User: This site on the arginine repressor mixes greasy helical surfaces with charged side chains. How can a minibinder cover the former while satisfying the latter?

The target sequence is: MQMAELKDRRQRAIADLIRADAVSSQDELAERLADLGFAVTQATISRDLEQIGAMKVRRDGRYAYVFAGQSDAPAAGLAAVLRYWARSVEPAANLVVVRTPPGSAHLIGVALDQSQLPEVVGNICGDDTVFIACRSGKDADALSSKLRSIAGAHQRPRGR

The starting binder is: SKSRPYVVAEMLVAALEIESEEVLRAAYRRSRRRLKEEGFPEYLLRDLKLRFEFRLRAIKAAQ

Predicted starting complex, target first:
């Protein structure tokens, strides 16, 4: 087994643990990695955290790990949530309306809250529909295009 | 403070980023334990379980 493949698998596991908010220290991370079959030193974990761009921050009186630079990009969760559960994204005046399967609207709302997009004033979730409030129709059009792009939604075909 | 359905949705959104079956199962156990300890209603425990199972199947299908 090549060292590069083992390193890639280990760093993916670390990233997964951080995304799950499952660890608050390097000691805990080492324990979780050992449970997953990775026997690594603290020095290796520290290098892995640096290489994947993770940093330890204080949040709500406890430590958590976050990825540096994610605040300026759409959260990876927003892209996944939109791809899996956004059935349509349409501007309506100063709103953007997202339709979802029954029971899935809150997933969209949480992902939007975590992304902190500047066009979003706030959102309301029903069971299968999210209303996203924008300051203007221009902002709603821009946001709708941005959300479709993030989801990888098909761009409007050429022509009318 | 956050509503209970919102807390569960946070856990589910985080699960979408998990690509390892083993890490996903560990995240599910931790999340379920938290919901039980904090007295979440049964319909939210069922929702957590069903959506984690959905994610697990999606991971397996991608392999």
């Amino acid at each position: 087994m090549q060292m590069a493949e083992l390193k890639d698998r280990r760093q993916r596991a670390i990233a997964d643990l951080i995304r799950a908010d499952a660890v608050s220290s390097q000691d805990e991370l080492a324990e979780r990695l050992a449970d997953l079959g990775f026997a690594v030193t603290q020095a290796t974990i520290s290098r892995d955290l640096e290489q994947i761009g993770a940093m330890k921050v204080r949040r709500d009186g406890r430590y958590a790990y976050v990825f540096a630079g994610q605040s300026d990009a759409p959260a990876a969760g927003l892209a996944a949530v939109l791809r899996y559960w956004a059935r349509s994204v349409e501007p309506a005046a100063n709103l953007v309306v997202v339709r979802t399967p029954p029971g899935s609207a809150h997933l969209i709302g949480v992902a939007l809250d975590q992304s902190q997009l500047p066009e979003v004033v706030g959102n309301i979730c029903g069971d299968d529909t999210v209303f996203i409030a924008c300051r203007s129709g221009k902002d709603a059009d821009a946001l709708s295009s941005k959300l479709r792009s993030i989801a990888g939604a098909h761009q409007r075909p050429r022509g009318r | 403070s956050k509503s209970r359905p919102y807390v569960v949705a946070e856990m589910l959104v985080a699960a979408l980023e998990i690509e390892s079956e083993e890490v996903l199962r560990a995240a599910y156990r931790r999340s379920r334990r938290r919901l039980k300890e904090e007295g979440f209603p049964e319909y939210l425990l069922r929702d957590l379980k069903l959506r984690f199972e959905f994610r697990l199947r999606a991971i397996k299908a991608a392999q």

Expert: The binder's first and third helices lie against a largely hydrophobic patch that includes target Tyr84, Trp85, Leu107 and Val110, while the loop after its first helix meets target Asp16. All structures and binding changes here are computed, with none measured. Each mutant is made from the running best and compared with it.

User: What happens with valine 13 to isoleucine plus phenylalanine 54 to tyrosine?

Expert: Predicted binding is reduced. Binder Val13, in the first helix, originally nestles against target Val81, Leu107 and Val110, and binder Phe54, in the third, against target Tyr84 and Trp85. The mutant cannot be placed reliably. Either enlargement might disturb the fit, and neither is kept.

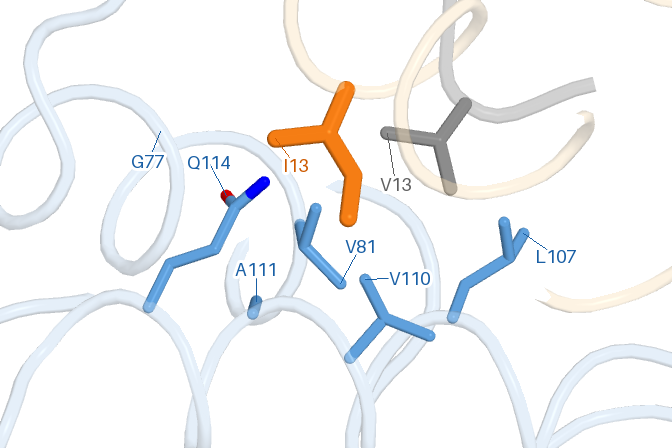
Valine 13 to isoleucine near target Val81, Leu107 and Val110, with the old side chain gray, the new one orange and target residues blue. Dashes in these pictures mark polar contacts in a single prediction; the text follows the consensus of the predictions, so the two can differ.

User: And serine 20 to threonine, in the loop?

Expert: The modelled interaction gets stronger, making this the running best. Binder Ser20 has a backbone hydrogen bond to target Asp16, whereas the threonine holds no steady contact here, and binder Glu17 loses touch with target Arg19. These contacts do not explain the gain.

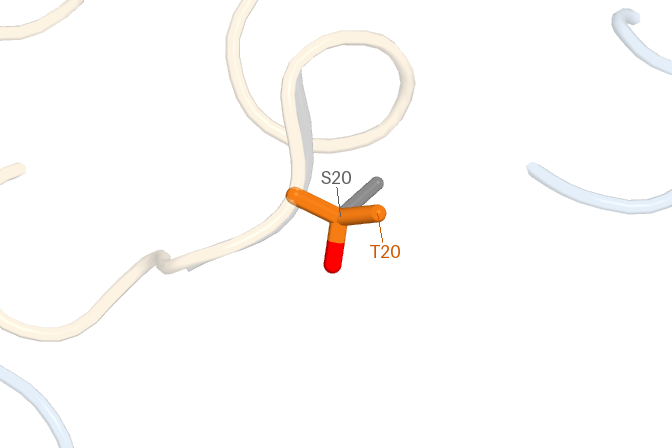
Serine 20 to threonine, with no target residue near enough to draw.

User: What about leucine 12 to glutamate with alanine 27 to arginine?

Expert: Predicted affinity decreases sharply, so both are dropped. Binder Leu12 rests on target Leu107, while binder Ala27, in the second helix, has no lasting partner. The mutant's placement is uncertain. Burying a carboxylate against leucine is probably costly, but the two effects cannot be separated.

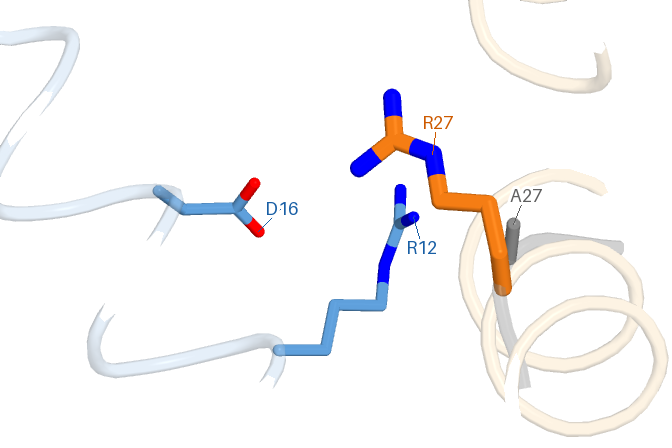
Alanine 27 to arginine, with target Arg12 and Asp16.

User: Leucine 16 to arginine, together with alanine 26 to leucine?

Expert: This pair is predicted to be very harmful and is discarded. Binder Leu16 sits among target Ala80, Val81, Tyr84 and Trp85; binder Ala26 makes no regular contact. No convincing complex emerges, plausibly because a charge enters hydrophobic surroundings, though the added leucine may contribute.

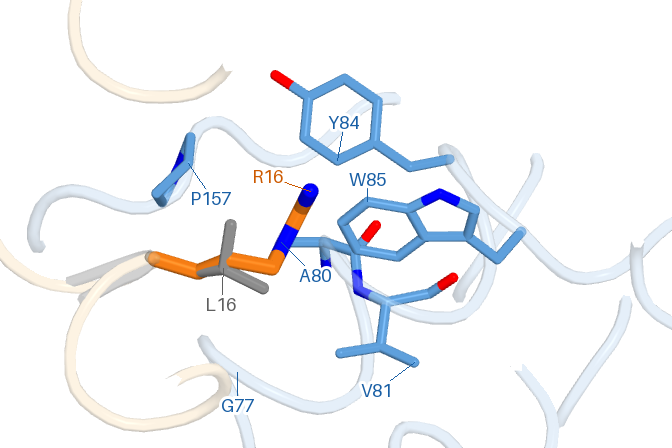
Leucine 16 to arginine among target Ala80, Val81, Tyr84 and Trp85.

User: How does glutamate 17 to arginine fare?

Expert: It is predicted to boost binding and is carried forward. At the end of the binder's first helix, the glutamate only grazes target Ala76 and Gly77, while the arginine leans on target Ala73. Its longer reach may be what helps.

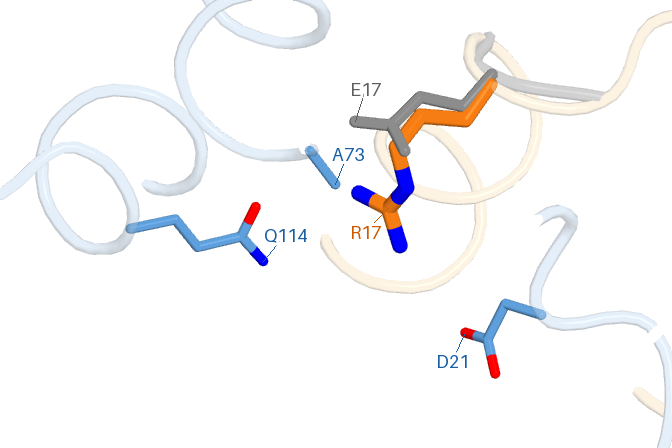
Glutamate 17 to arginine, with target Asp21, Ala73 and Gln114.

User: And alanine 58 to leucine, in the third helix?

Expert: Predicted affinity increases, and the leucine joins the running best. Alanine makes no consistent contact, but leucine reaches target Tyr84, probably extending the hydrophobic interface. Elsewhere, binder Glu22 gains contact with target Leu36, and binder Val23 with target Leu17.

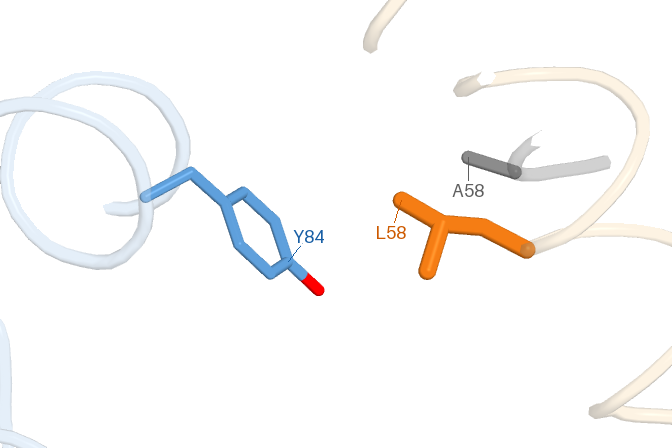
Alanine 58 to leucine beside target Tyr84.

User: What does phenylalanine 54 to leucine do?

Expert: The modelled interaction gets much weaker, so phenylalanine stays. Its ring spans target Tyr84 and Trp85, whereas leucine touches only the tryptophan. Being greasy is apparently insufficient: a broad, flat side chain seems to suit these two aromatic neighbours.

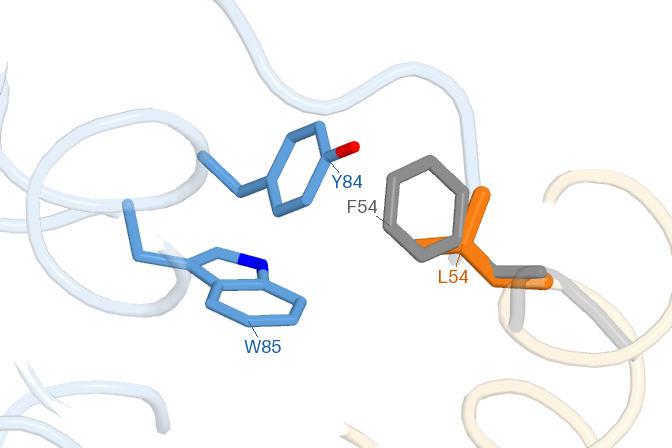
Phenylalanine 54 to leucine, with target Tyr84 and Trp85.

User: How about glutamate 19 to asparagine plus leucine 50 to serine?

Expert: Predicted binding is improved, and both edits are kept. Binder residue 19 retains its backbone hydrogen bond to target Asp16, and binder residue 50, in the third helix, has no steady partner in either form. Binder Arg17 gains contact with target Arg19. Removing a negative charge near the aspartate could help, but neither edit can be credited alone.

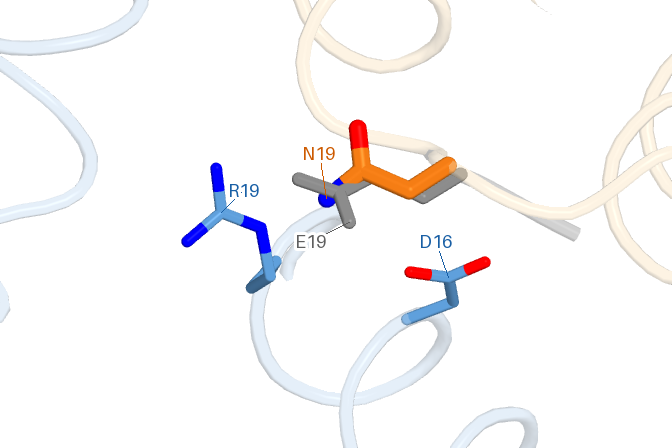
Glutamate 19 to asparagine near target Asp16 and Arg19.

User: And phenylalanine 54 to tyrosine by itself?

Expert: That is predicted to diminish binding greatly, and it is rejected. Phenylalanine lies against target Tyr84 and Trp85, but with tyrosine the binder finds no dependable position. The extra hydroxyl may lack room or a hydrogen-bond partner. This could also account for the earlier double mutant, leaving the effect of binder Ile13 unresolved.

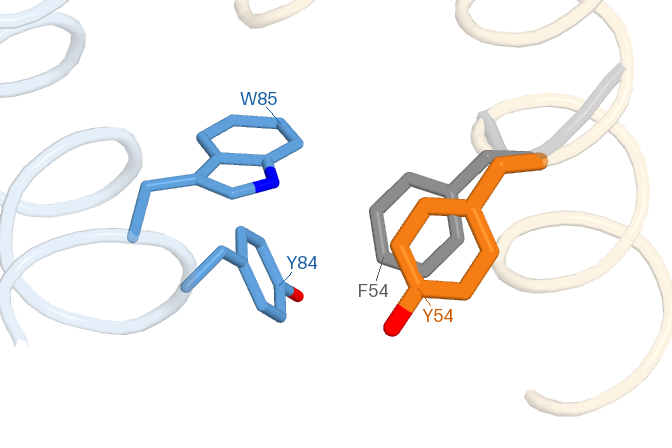
Phenylalanine 54 to tyrosine beside target Tyr84 and Trp85.

User: What comes of arginine 17 to valine?

Expert: Predicted affinity decreases steeply, so arginine remains. In the running best, it lies along target Arg19 and Ala73, hydrogen-bonding through its own backbone to the former, and also to the backbone of target Ala73 and to target Gln114. The valine mutant has no trustworthy placement. A short, nonpolar branch presumably cannot sustain that network.

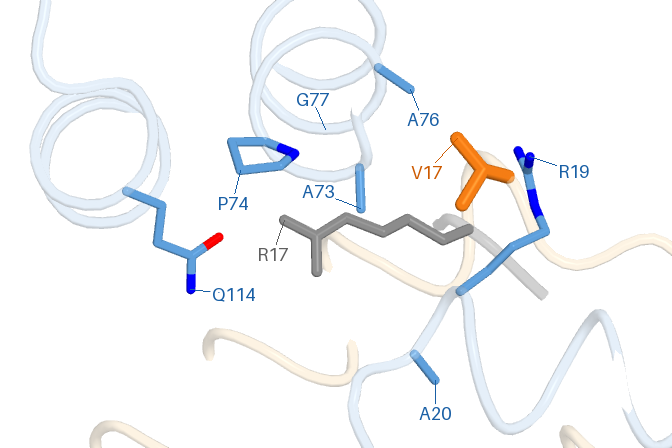
Arginine 17 to valine, with target Arg19, Ala73 and Gln114.

User: Tyrosine 6 to histidine, early in the first helix?

Expert: The modelled interaction gets weaker, and tyrosine is retained. Both rings touch target Val110, but only tyrosine hydrogen-bonds to target Asp113. Histidine is probably too short to do both jobs.

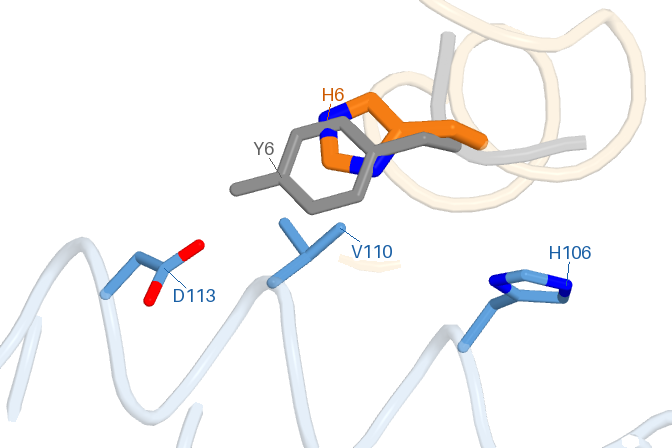
Tyrosine 6 to histidine near target His106, Val110 and Asp113.

User: What about arginine 17 to proline?

Expert: Predicted binding is greatly reduced, and the running best stands. The arginine's links to target Arg19, Ala73 and Gln114 give way to an uncertain arrangement. Like valine, proline lacks reach and a polar tip, and it may also distort the helix end.

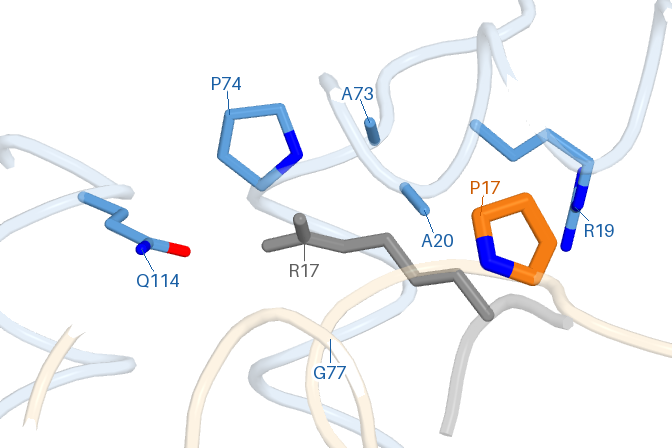
Arginine 17 to proline, with target Arg19, Ala73 and Gln114.

User: And leucine 12 to phenylalanine?

Expert: It is predicted to be highly harmful and is left out. The leucine fits against target Leu107, while the phenylalanine mutant yields no credible complex. Since the position stays hydrophobic, size or shape is the likely problem.

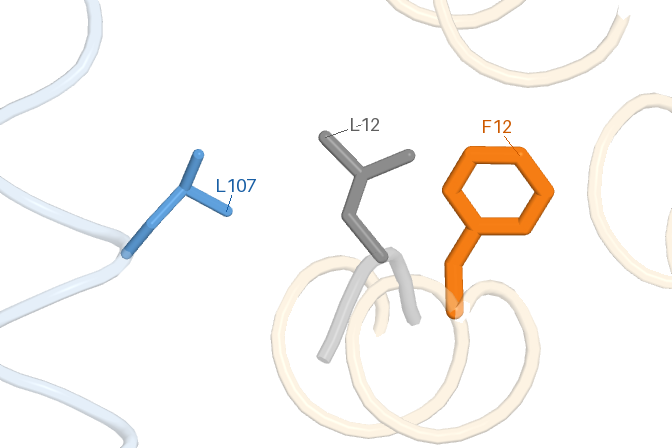
Leucine 12 to phenylalanine beside target Leu107.

User: How does asparagine 19 to arginine turn out?

Expert: Predicted affinity decreases a great deal, so asparagine stays. The backbone hydrogen bond to target Asp16 disappears, the arginine finds no stable partner, and the binder shifts. Glutamate and asparagine both support that bond, so arginine's bulk or positive charge may unsettle the loop.

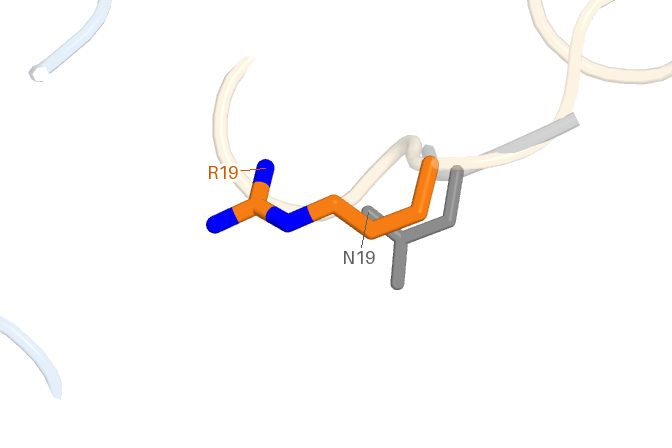
Asparagine 19 to arginine, with no target residue within drawing range.

User: Arginine 51 to phenylalanine, in the third helix?

Expert: The modelled interaction gets far weaker, and the edit is dropped. The arginine hydrogen-bonds to the backbone of target Gly103 and to target Ser104 while resting on target Leu107. A phenyl ring cannot supply those bonds, which may be why the mutant cannot be positioned with confidence.

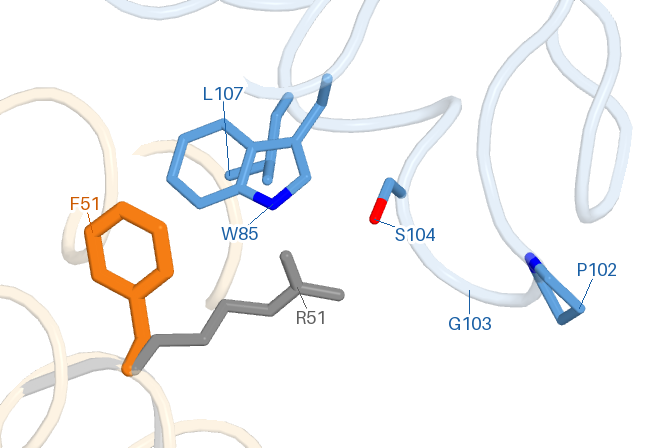
Arginine 51 to phenylalanine near target Gly103, Ser104 and Leu107.

User: And arginine 51 to histidine?

Expert: This is predicted to diminish binding severely, so arginine is kept. Histidine loses both hydrogen bonds and merely brushes target Leu107. Binder Ile18 also parts from target Asp16, and binder Glu22 loses its salt bridge to target Arg9. Polarity without reach appears insufficient.

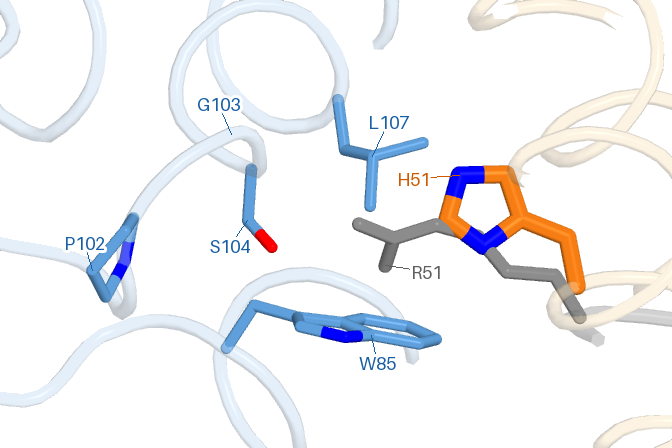
Arginine 51 to histidine, with target Gly103, Ser104 and Leu107.

User: Which design ranks best overall?

Expert: The one combining serine 20 to threonine, glutamate 17 to arginine, alanine 58 to leucine, glutamate 19 to asparagine and leucine 50 to serine. Its predicted binding is greatly improved over the start, and its interface is modelled with confidence. In this complex, binder Thr20 does hydrogen-bond to target Asp16, through both backbone and side chain.

Its sequence is: SKSRPYVVAEMLVAALRINTEEVLRAAYRRSRRRLKEEGFPEYLLRDLKSRFEFRLRLIKAAQ

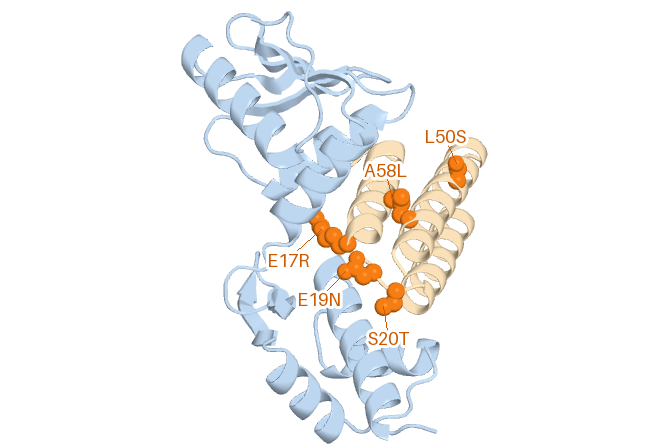
The whole final complex, with the target pale blue, the binder pale orange and side chains that differ from the start as orange spheres.

User: So what does this target want from a binder?

Expert: The predictions favor a closely fitted hydrophobic core. Binder Ala9, Leu12 and Val13 cover the patch around target Leu107 and Val110, and binder Leu16 meets target Ala80, Val81 and Trp85. Binder Phe54 bridges target Tyr84 and Trp85, with binder Leu58 adding cover on the tyrosine.

Around that core, they favor long hydrogen-bonding side chains: binder Tyr6 for target Asp113, binder Arg17 for target Ala73 and Gln114, and binder Arg51 for target Gly103 and Ser104. Compact polar residues at binder positions 19 and 20 suit the loop that holds target Asp16.

They argue against shortening binder residues 6, 17 or 51, placing arginine at 19, enlarging Leu12, or giving Phe54 a smaller surface or a hydroxyl. Charges at binder positions 12 and 16 also look unfavorable, though that evidence comes only from paired edits.